# Fitting a nanobody to a halobacterial PRC-barrel domain

This site on a PRC-barrel domain containing protein from Halobacteria posed a mixed chemical problem. Acidic side chains lay among aromatic and aliphatic ones across its strands and loops, and burying such a surface can strip water from charges that are costly to leave unpaired. Every structure and binding effect described here was predicted by computation, not measured.

Target sequence: MATLTPDDEGKFLVDIEGEQLGIVTAVEDNTAWVDPEPGLGESVLAAFGWTEKGEDDYTVSGDAVDTVTGEEVRVHTDI

Starting nanobody: EVQLVESGGGLVQPGGSLTLSCAASGFTFSDYYMAWYRQAPGKKRELVAGVSRSGRTNYMDSVKGRFTISRDNAKNSVYLQMNSLRAEDTAVYYCAAIAPEPGRGLRKYWGQGTLVTVSS

Structure prediction before any mutation:
Amino acid sequence: MATLTPDDEGKFLVDIEGEQLGIVTAVEDNTAWVDPEPGLGESVLAAFGWTEKGEDDYTVSGDAVDTVTGEEVRVHTDI
Amino acid sequence: EVQLVESGGGLVQPGGSLTLSCAASGFTFSDYYMAWYRQAPGKKRELVAGVSRSGRTNYMDSVKGRFTISRDNAKNSVYLQMNSLRAEDTAVYYCAAIAPEPGRGLRKYWGQGTLVTVSS
């Protein structure tokens, strides 16, 4: 089980199929704040609880993390 | 007052080089993820390169090996060195500063943009 740390800031966030979801811009308390890819589909946004209308946090819990490499944080869509 | 001021854009021939600069003020620069985005005519804005608070860099695939992002926290500045420029690099380039604002998502500040035109 991987845990998010501040060392993961600047990595790409990807889904389990390797599709780029955004950039990890900050990590705090096992949570990544993500700047999402422009033009993500509605189903992708819904899977992570994100909205395009503005004030929602674009976060991913470390509990959703499958794998962390030197350049990527890979996450499951079902958490 | 937060300001991000880009400079260094211009007209350049294919194969040429430019260095973009972004001077920041009004916030604690070292606490922010810094990035360059671009928007070409008829295309969506896209991330070009970013540098984390600790200096970790990331690049879109089409610019790897040609572009280098760097930051100088002492000067509150971020730079984009662009080499081997191609026509498809033509765009308005925007500096961005990004940090979380708990309960409100990401706080993101934008510069006004600087135009880079690559044309023979």

Numbering is sequential along each chain and follows no antibody scheme. Each round was built on and compared with the template, meaning the best design so far.

## The CDR loops against the barrel

Round 1 changed lysine 108 to histidine in CDR3, and the predicted effect was negative. Lysine had formed a salt bridge with target Asp35. The variant could not be placed reliably, but histidine, shorter and mostly neutral, was probably a poorer partner for this acidic region.

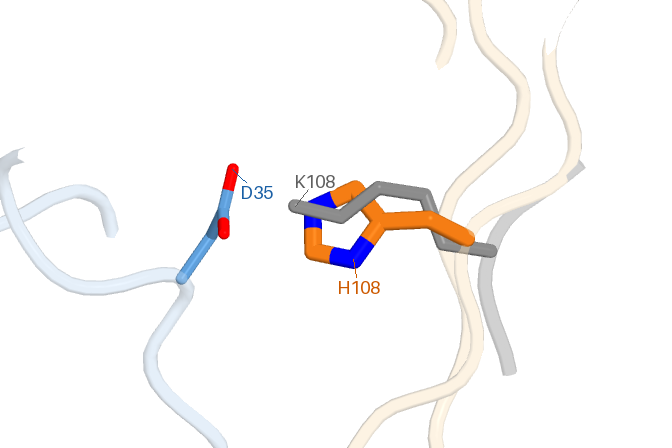
Lysine 108 to histidine near target Asp35, overlaid on the template's pose, with the old side chain gray, the new one orange and the target blue. These views use one predicted model apiece and draw its polar contacts as dashes; the discussion ignores those that don't recur across predictions.

Round 2 took tyrosine 33 to threonine in CDR1, and the modelled interaction got much weaker. The ring had rested on target Ile23 and Thr25. No dependable pose emerged, though a small branched residue would be expected to leave that surface uncovered.

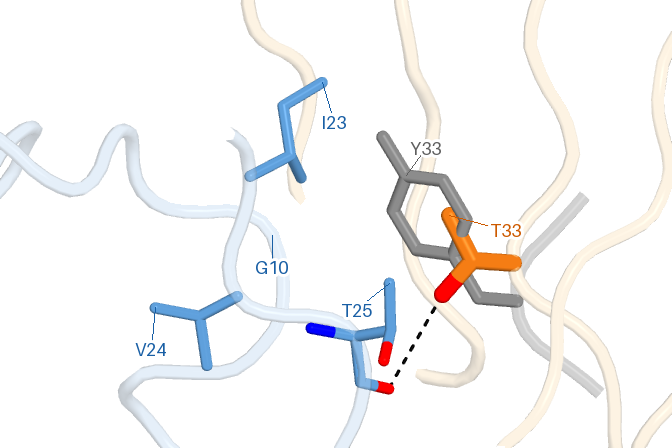
Tyrosine 33 to threonine, with target Gly10, Ile23, Val24 and Thr25.

Round 3 combined glutamate 101 to asparagine, glycine 105 to asparagine and lysine 108 to asparagine, all in CDR3, with a negative predicted effect. Glu101 had grazed target Asp57, the Gly105 backbone had hydrogen-bonded to it, and Lys108 had paired with target Asp35. With the new pose uncertain, lost charge could not be separated from altered loop shape.

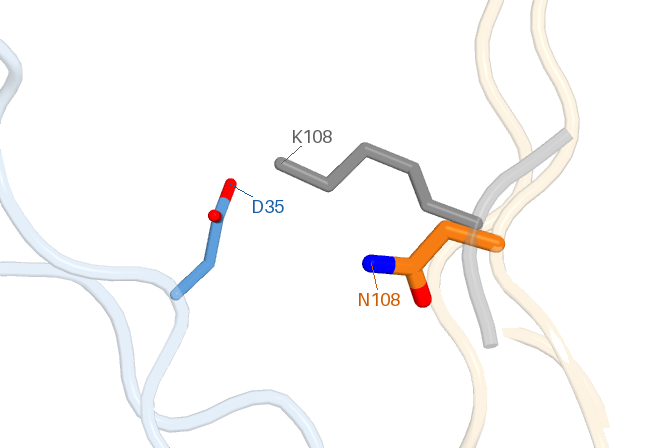
Lysine 108 to asparagine near target Asp35, overlaid on the template's pose.

Round 4 changed arginine 56 to glycine and tyrosine 59 to phenylalanine in CDR2, plus glycine 103 to arginine in CDR3. The modelled interaction weakened. Arg56 had hydrogen-bonded to the target backbone at Asp7, Glu9 and Gly70, whereas Tyr59 and Gly103 made only glancing contact. The variant's placement was unresolved and no mutation could be blamed alone. The starting design remained the template.

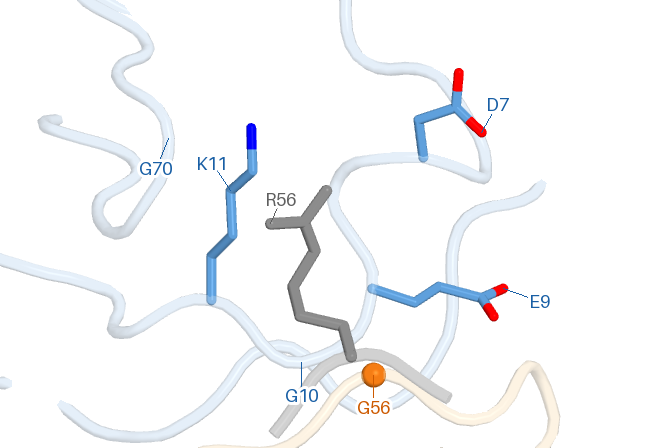
Arginine 56 to glycine, with target Asp7, Glu9, Gly10, Lys11 and Gly70.

## Around target Trp33 and Glu9

In round 5, proline 100 to leucine in CDR3 had a positive predicted effect and entered the template. Leucine kept proline's contacts with target Ala26 and Trp33 and also reached Glu28, suggesting that the longer nonpolar chain covered these strands better. Elsewhere, binder Asn58 met target Ile23 and binder Lys108 gained a salt bridge with target Glu55, while binder Gly105 lost its hydrogen bond.

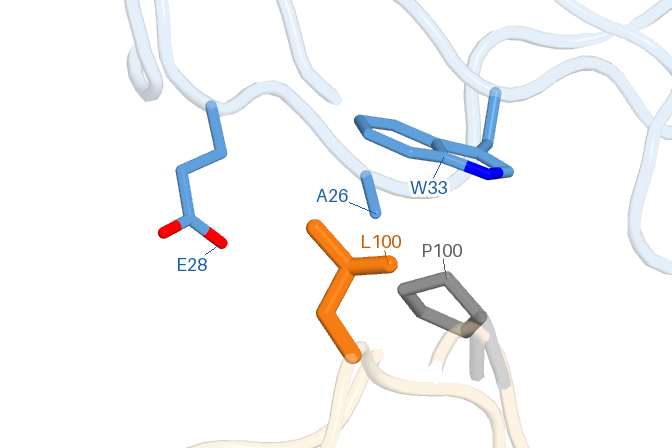
Proline 100 to leucine, with target Ala26, Glu28 and Trp33.

Round 6 joined serine 52 to tyrosine in CDR2 with isoleucine 98 to threonine and leucine 106 to methionine in CDR3. The predicted effect was strongly negative. Ser52 had touched target Glu9, Ile98 target Thr25, and Leu106 target Trp33 and Asp56. Crowding at 52 or lost nonpolar surface at 98 was plausible, but there was no trustworthy structure to check.

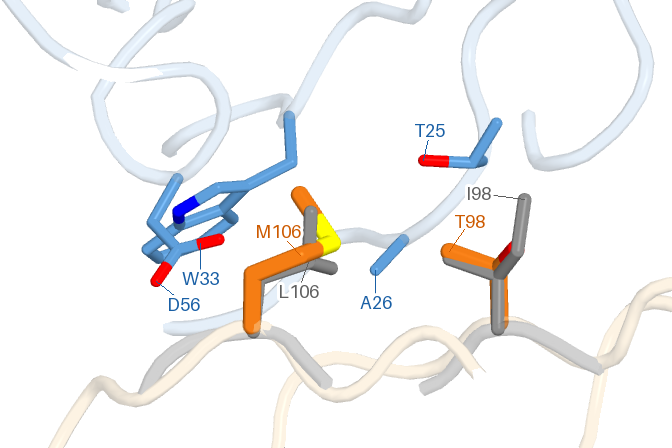
Leucine 106 to methionine and isoleucine 98 to threonine, overlaid on the template's pose, with target Thr25, Ala26, Trp33 and Asp56.

Leucine 100 to arginine, in round 7, weakened the modelled interaction. Target Glu28 might have welcomed a positive charge, but leucine had also covered target Ala26 and Trp33. The pose was uncertain, so a preference for nonpolar packing here remained an inference.

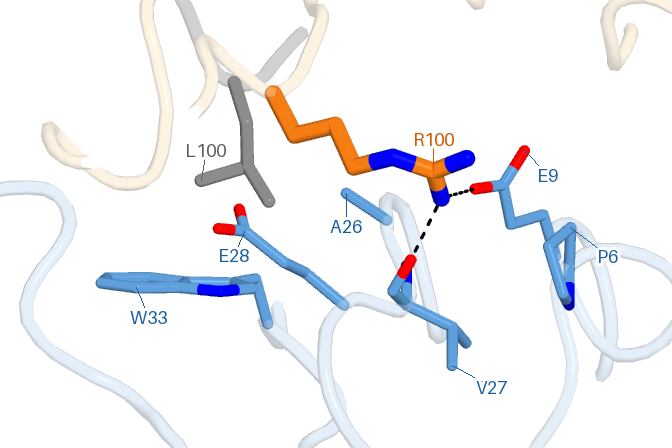
Leucine 100 to arginine, with target residues including Ala26, Glu28 and Trp33.

Round 8 changed arginine 53 to tyrosine in CDR2, with a large negative predicted effect. Arginine had formed a salt bridge with target Glu9. The variant found no convincing placement, perhaps because a neutral ring could not replace that charge pair.

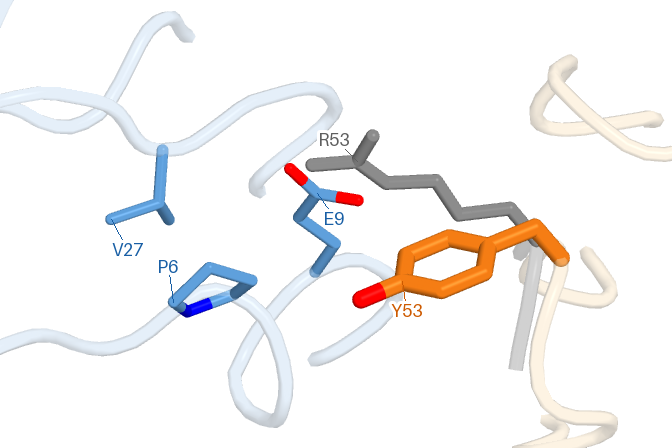
Arginine 53 to tyrosine, with target Pro6, Glu9 and Val27.

## The target's Thr25 strand and neighbouring loop

Round 9 tried tyrosine 33 to phenylalanine. The modelled interaction got stronger, and the mutation was kept. The ring stayed on target Thr25 while trading contact with Ile23 for Gly10. Tyrosine's hydroxyl had shown no hydrogen bond to the target, so removing it may have spared the cost of burying an unpaired polar group.

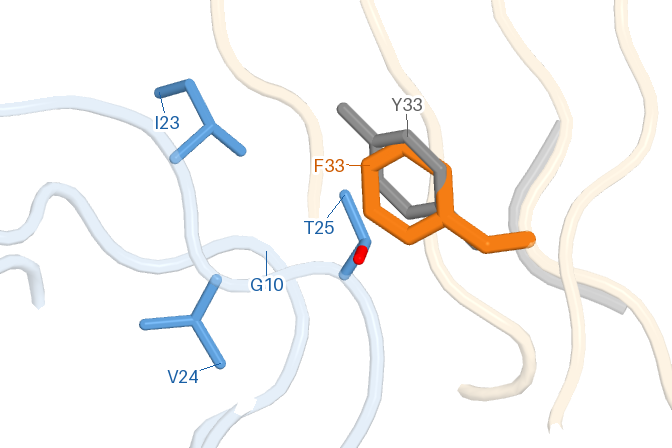
Tyrosine 33 to phenylalanine, with target Gly10, Ile23, Val24 and Thr25.

For leucine 106 to tyrosine in round 10, the predicted effect was positive, and the template advanced again. Leucine had leaned on target Trp33. Tyrosine retained that contact, added target Ala26 and Asp56, and hydrogen-bonded to target Thr25. This position apparently offered both room for a ring and a polar partner.

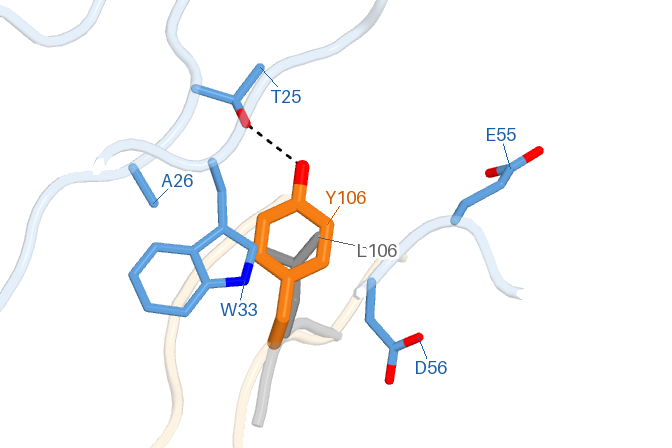
Leucine 106 to tyrosine, with target Thr25, Ala26, Trp33, Glu55 and Asp56.

Round 11 changed arginine 53 to lysine, and the modelled interaction got weaker. The salt bridge with target Glu9 dwindled to a marginal contact. Since the charge was preserved, arginine's reach and broad guanidinium group probably mattered.

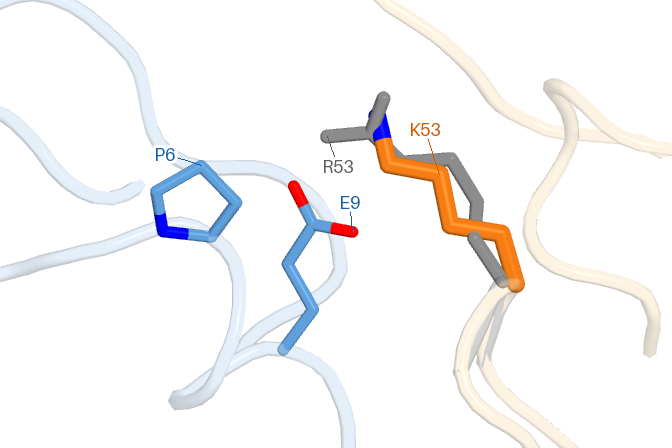
Arginine 53 to lysine, with target Pro6 and Glu9.

Round 12 reverted leucine 100 to proline, and the predicted effect was strongly negative. Proline only brushed target Ala26 and missed Glu28 and Trp33. Binder Tyr106 also lost its hydrogen bond to target Thr25 and its contact with Ala26, and binder Lys108 lost its salt bridge with target Glu55. Leucine thus seemed to help position the rest of CDR3.

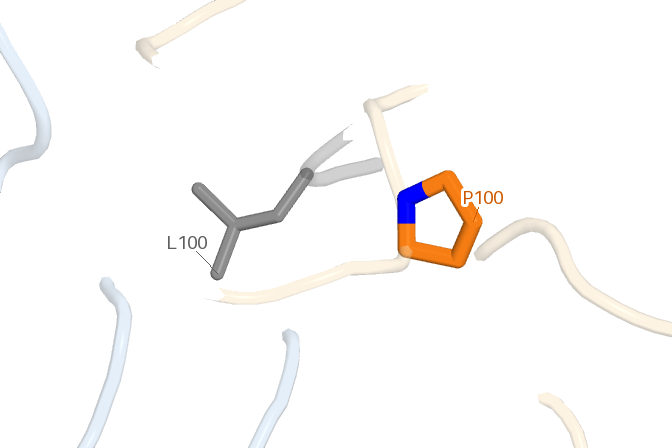
Leucine 100 to proline, with the old binder superimposed on the new pose.

With phenylalanine 33 to serine in round 13, the modelled interaction became far weaker. The ring had covered target Gly10 and Thr25, and the serine variant gave no reliable pose. Together with the threonine result, this suggested that small polar residues could not fill the space.

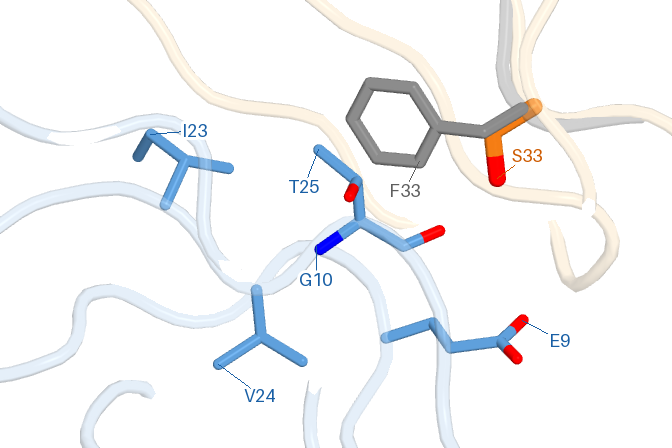
Phenylalanine 33 to serine, overlaid on the template's pose, with target residues including Gly10, Ile23 and Thr25.

## Target Gly10, Phe12 and Asp35

Round 14 took serine 52 to aspartate, with a large negative predicted effect. Serine had sat against target Glu9, whereas aspartate only skimmed Glu9 and Gly10, consistent with repulsion between carboxylates. The salt bridge from binder Lys108 to target Glu55 also disappeared.

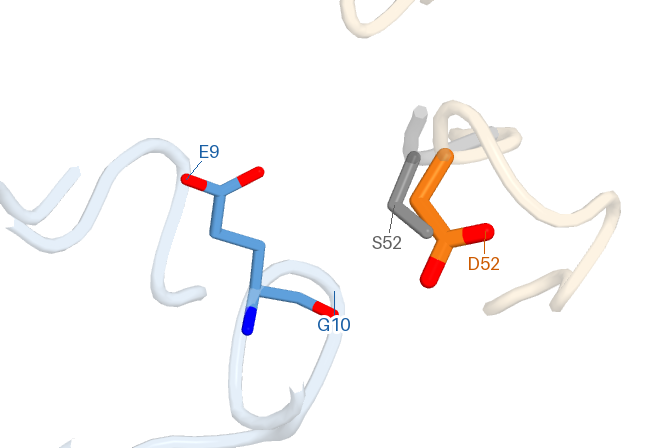
Serine 52 to aspartate, with target Glu9 and Gly10.

Round 15 combined serine 52 to alanine, arginine 56 to histidine and isoleucine 98 to phenylalanine. The modelled interaction strengthened, and all three were carried forward. Ala52 stayed against target Glu9. His56 kept contact with target Gly10 and gave up arginine's backbone hydrogen bonds and salt bridge with target Asp7, but also removed a like charge beside target Lys11. Phe98 extended from target Thr25 onto Asp35, which lost its salt bridge with binder Lys108.

Packing shifted elsewhere too: binder Phe33, Lys44 and Leu47 gained target Ile23, Pro38 and Phe12 respectively, while binder Asn58 left target Ile23 and binder Tyr106 left target Ala26. Better packing may have outweighed the lost polar contacts, but the gain could only be assigned to the combination.

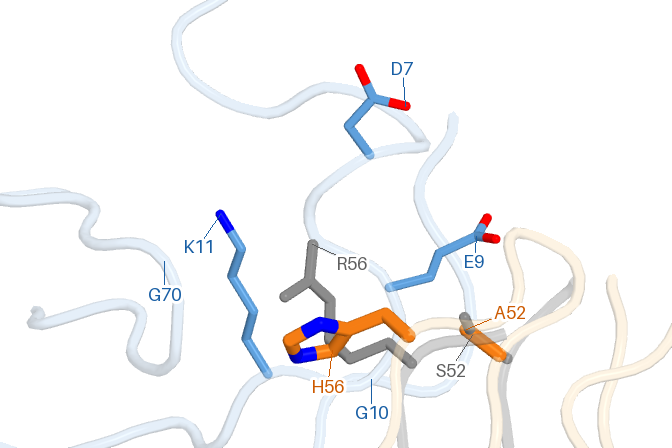
Arginine 56 to histidine and serine 52 to alanine, with target Asp7, Glu9, Gly10, Lys11 and Gly70.

In round 16, phenylalanine 98 to valine had a negative predicted effect. Valine touched target Thr25 but fell short of Asp35, and binder Tyr106 shifted from target Asp57 to Asp56. Binder Lys108 regained its salt bridge with target Asp35, so the ring appeared to be worth more than that charge pair.

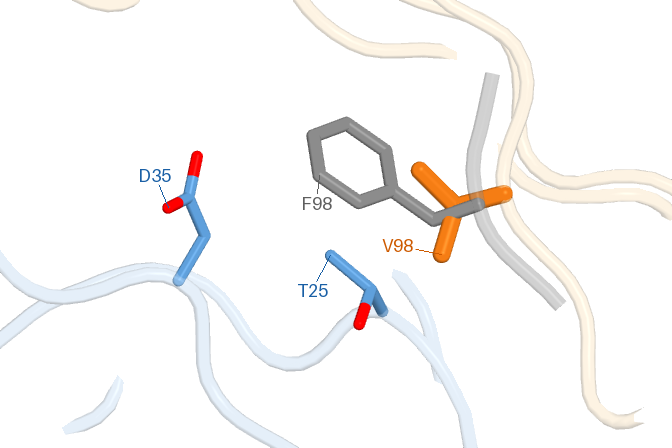
Phenylalanine 98 to valine, with target Thr25 and Asp35.

Round 17 changed asparagine 58 to tyrosine in CDR2, and the modelled interaction got much weaker. Asparagine had hydrogen-bonded to the target backbone at Gly10 and Glu71 while touching Phe12. Tyrosine lay against target Phe12 and Ile23 without those bonds, and binder Leu47 lost contact with Phe12. Added bulk seemingly could not replace a well-placed amide.

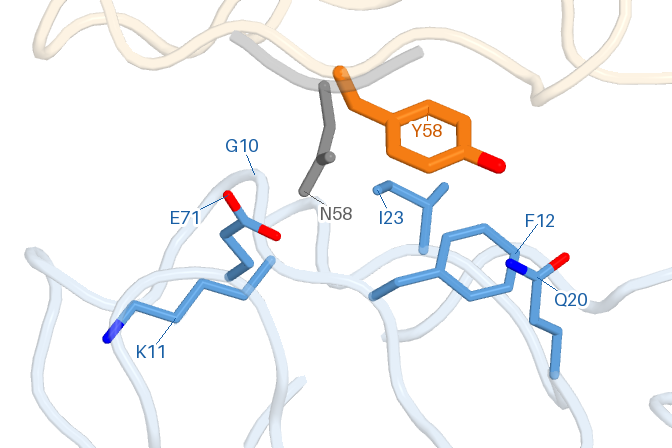
Asparagine 58 to tyrosine, with target residues including Gly10, Phe12, Ile23 and Glu71.

## The whole interface

The best design came from round 15, and its modelled interaction was far stronger than the starting nanobody's. It carried Phe33, Ala52, His56, Phe98, Leu100 and Tyr106, and its interface was predicted with confidence.

Final sequence: EVQLVESGGGLVQPGGSLTLSCAASGFTFSDYFMAWYRQAPGKKRELVAGVARSGHTNYMDSVKGRFTISRDNAKNSVYLQMNSLRAEDTAVYYCAAFALEPGRGYRKYWGQGTLVTVSS

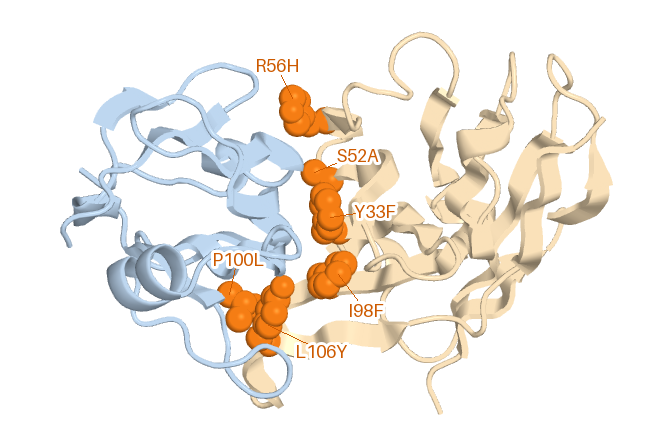
The final complex, with the target pale blue, the binder pale orange and side chains that differ from the start as orange spheres.

The predictions favored covering the target's strands with rings and nonpolar chains: phenylalanine at binder positions 33 and 98 around target Thr25, leucine at 100 over target Ala26 and Trp33, and tyrosine at 106 for both packing and hydrogen bonding. Framework Tyr37 and Leu47, never varied, supported this patch at target Asp35 and at Phe12 and Ile23, respectively.

In CDR2, they favored arginine at 53 for target Glu9, asparagine at 58 for the target backbone, and a small neutral residue at 52. Alanine there and histidine at 56 were tested only in combination. The predictions argued against small polar residues at 33, an acid at 52, lysine or tyrosine at 53, tyrosine at 58, valine at 98, proline or arginine at 100, and histidine in place of Lys108.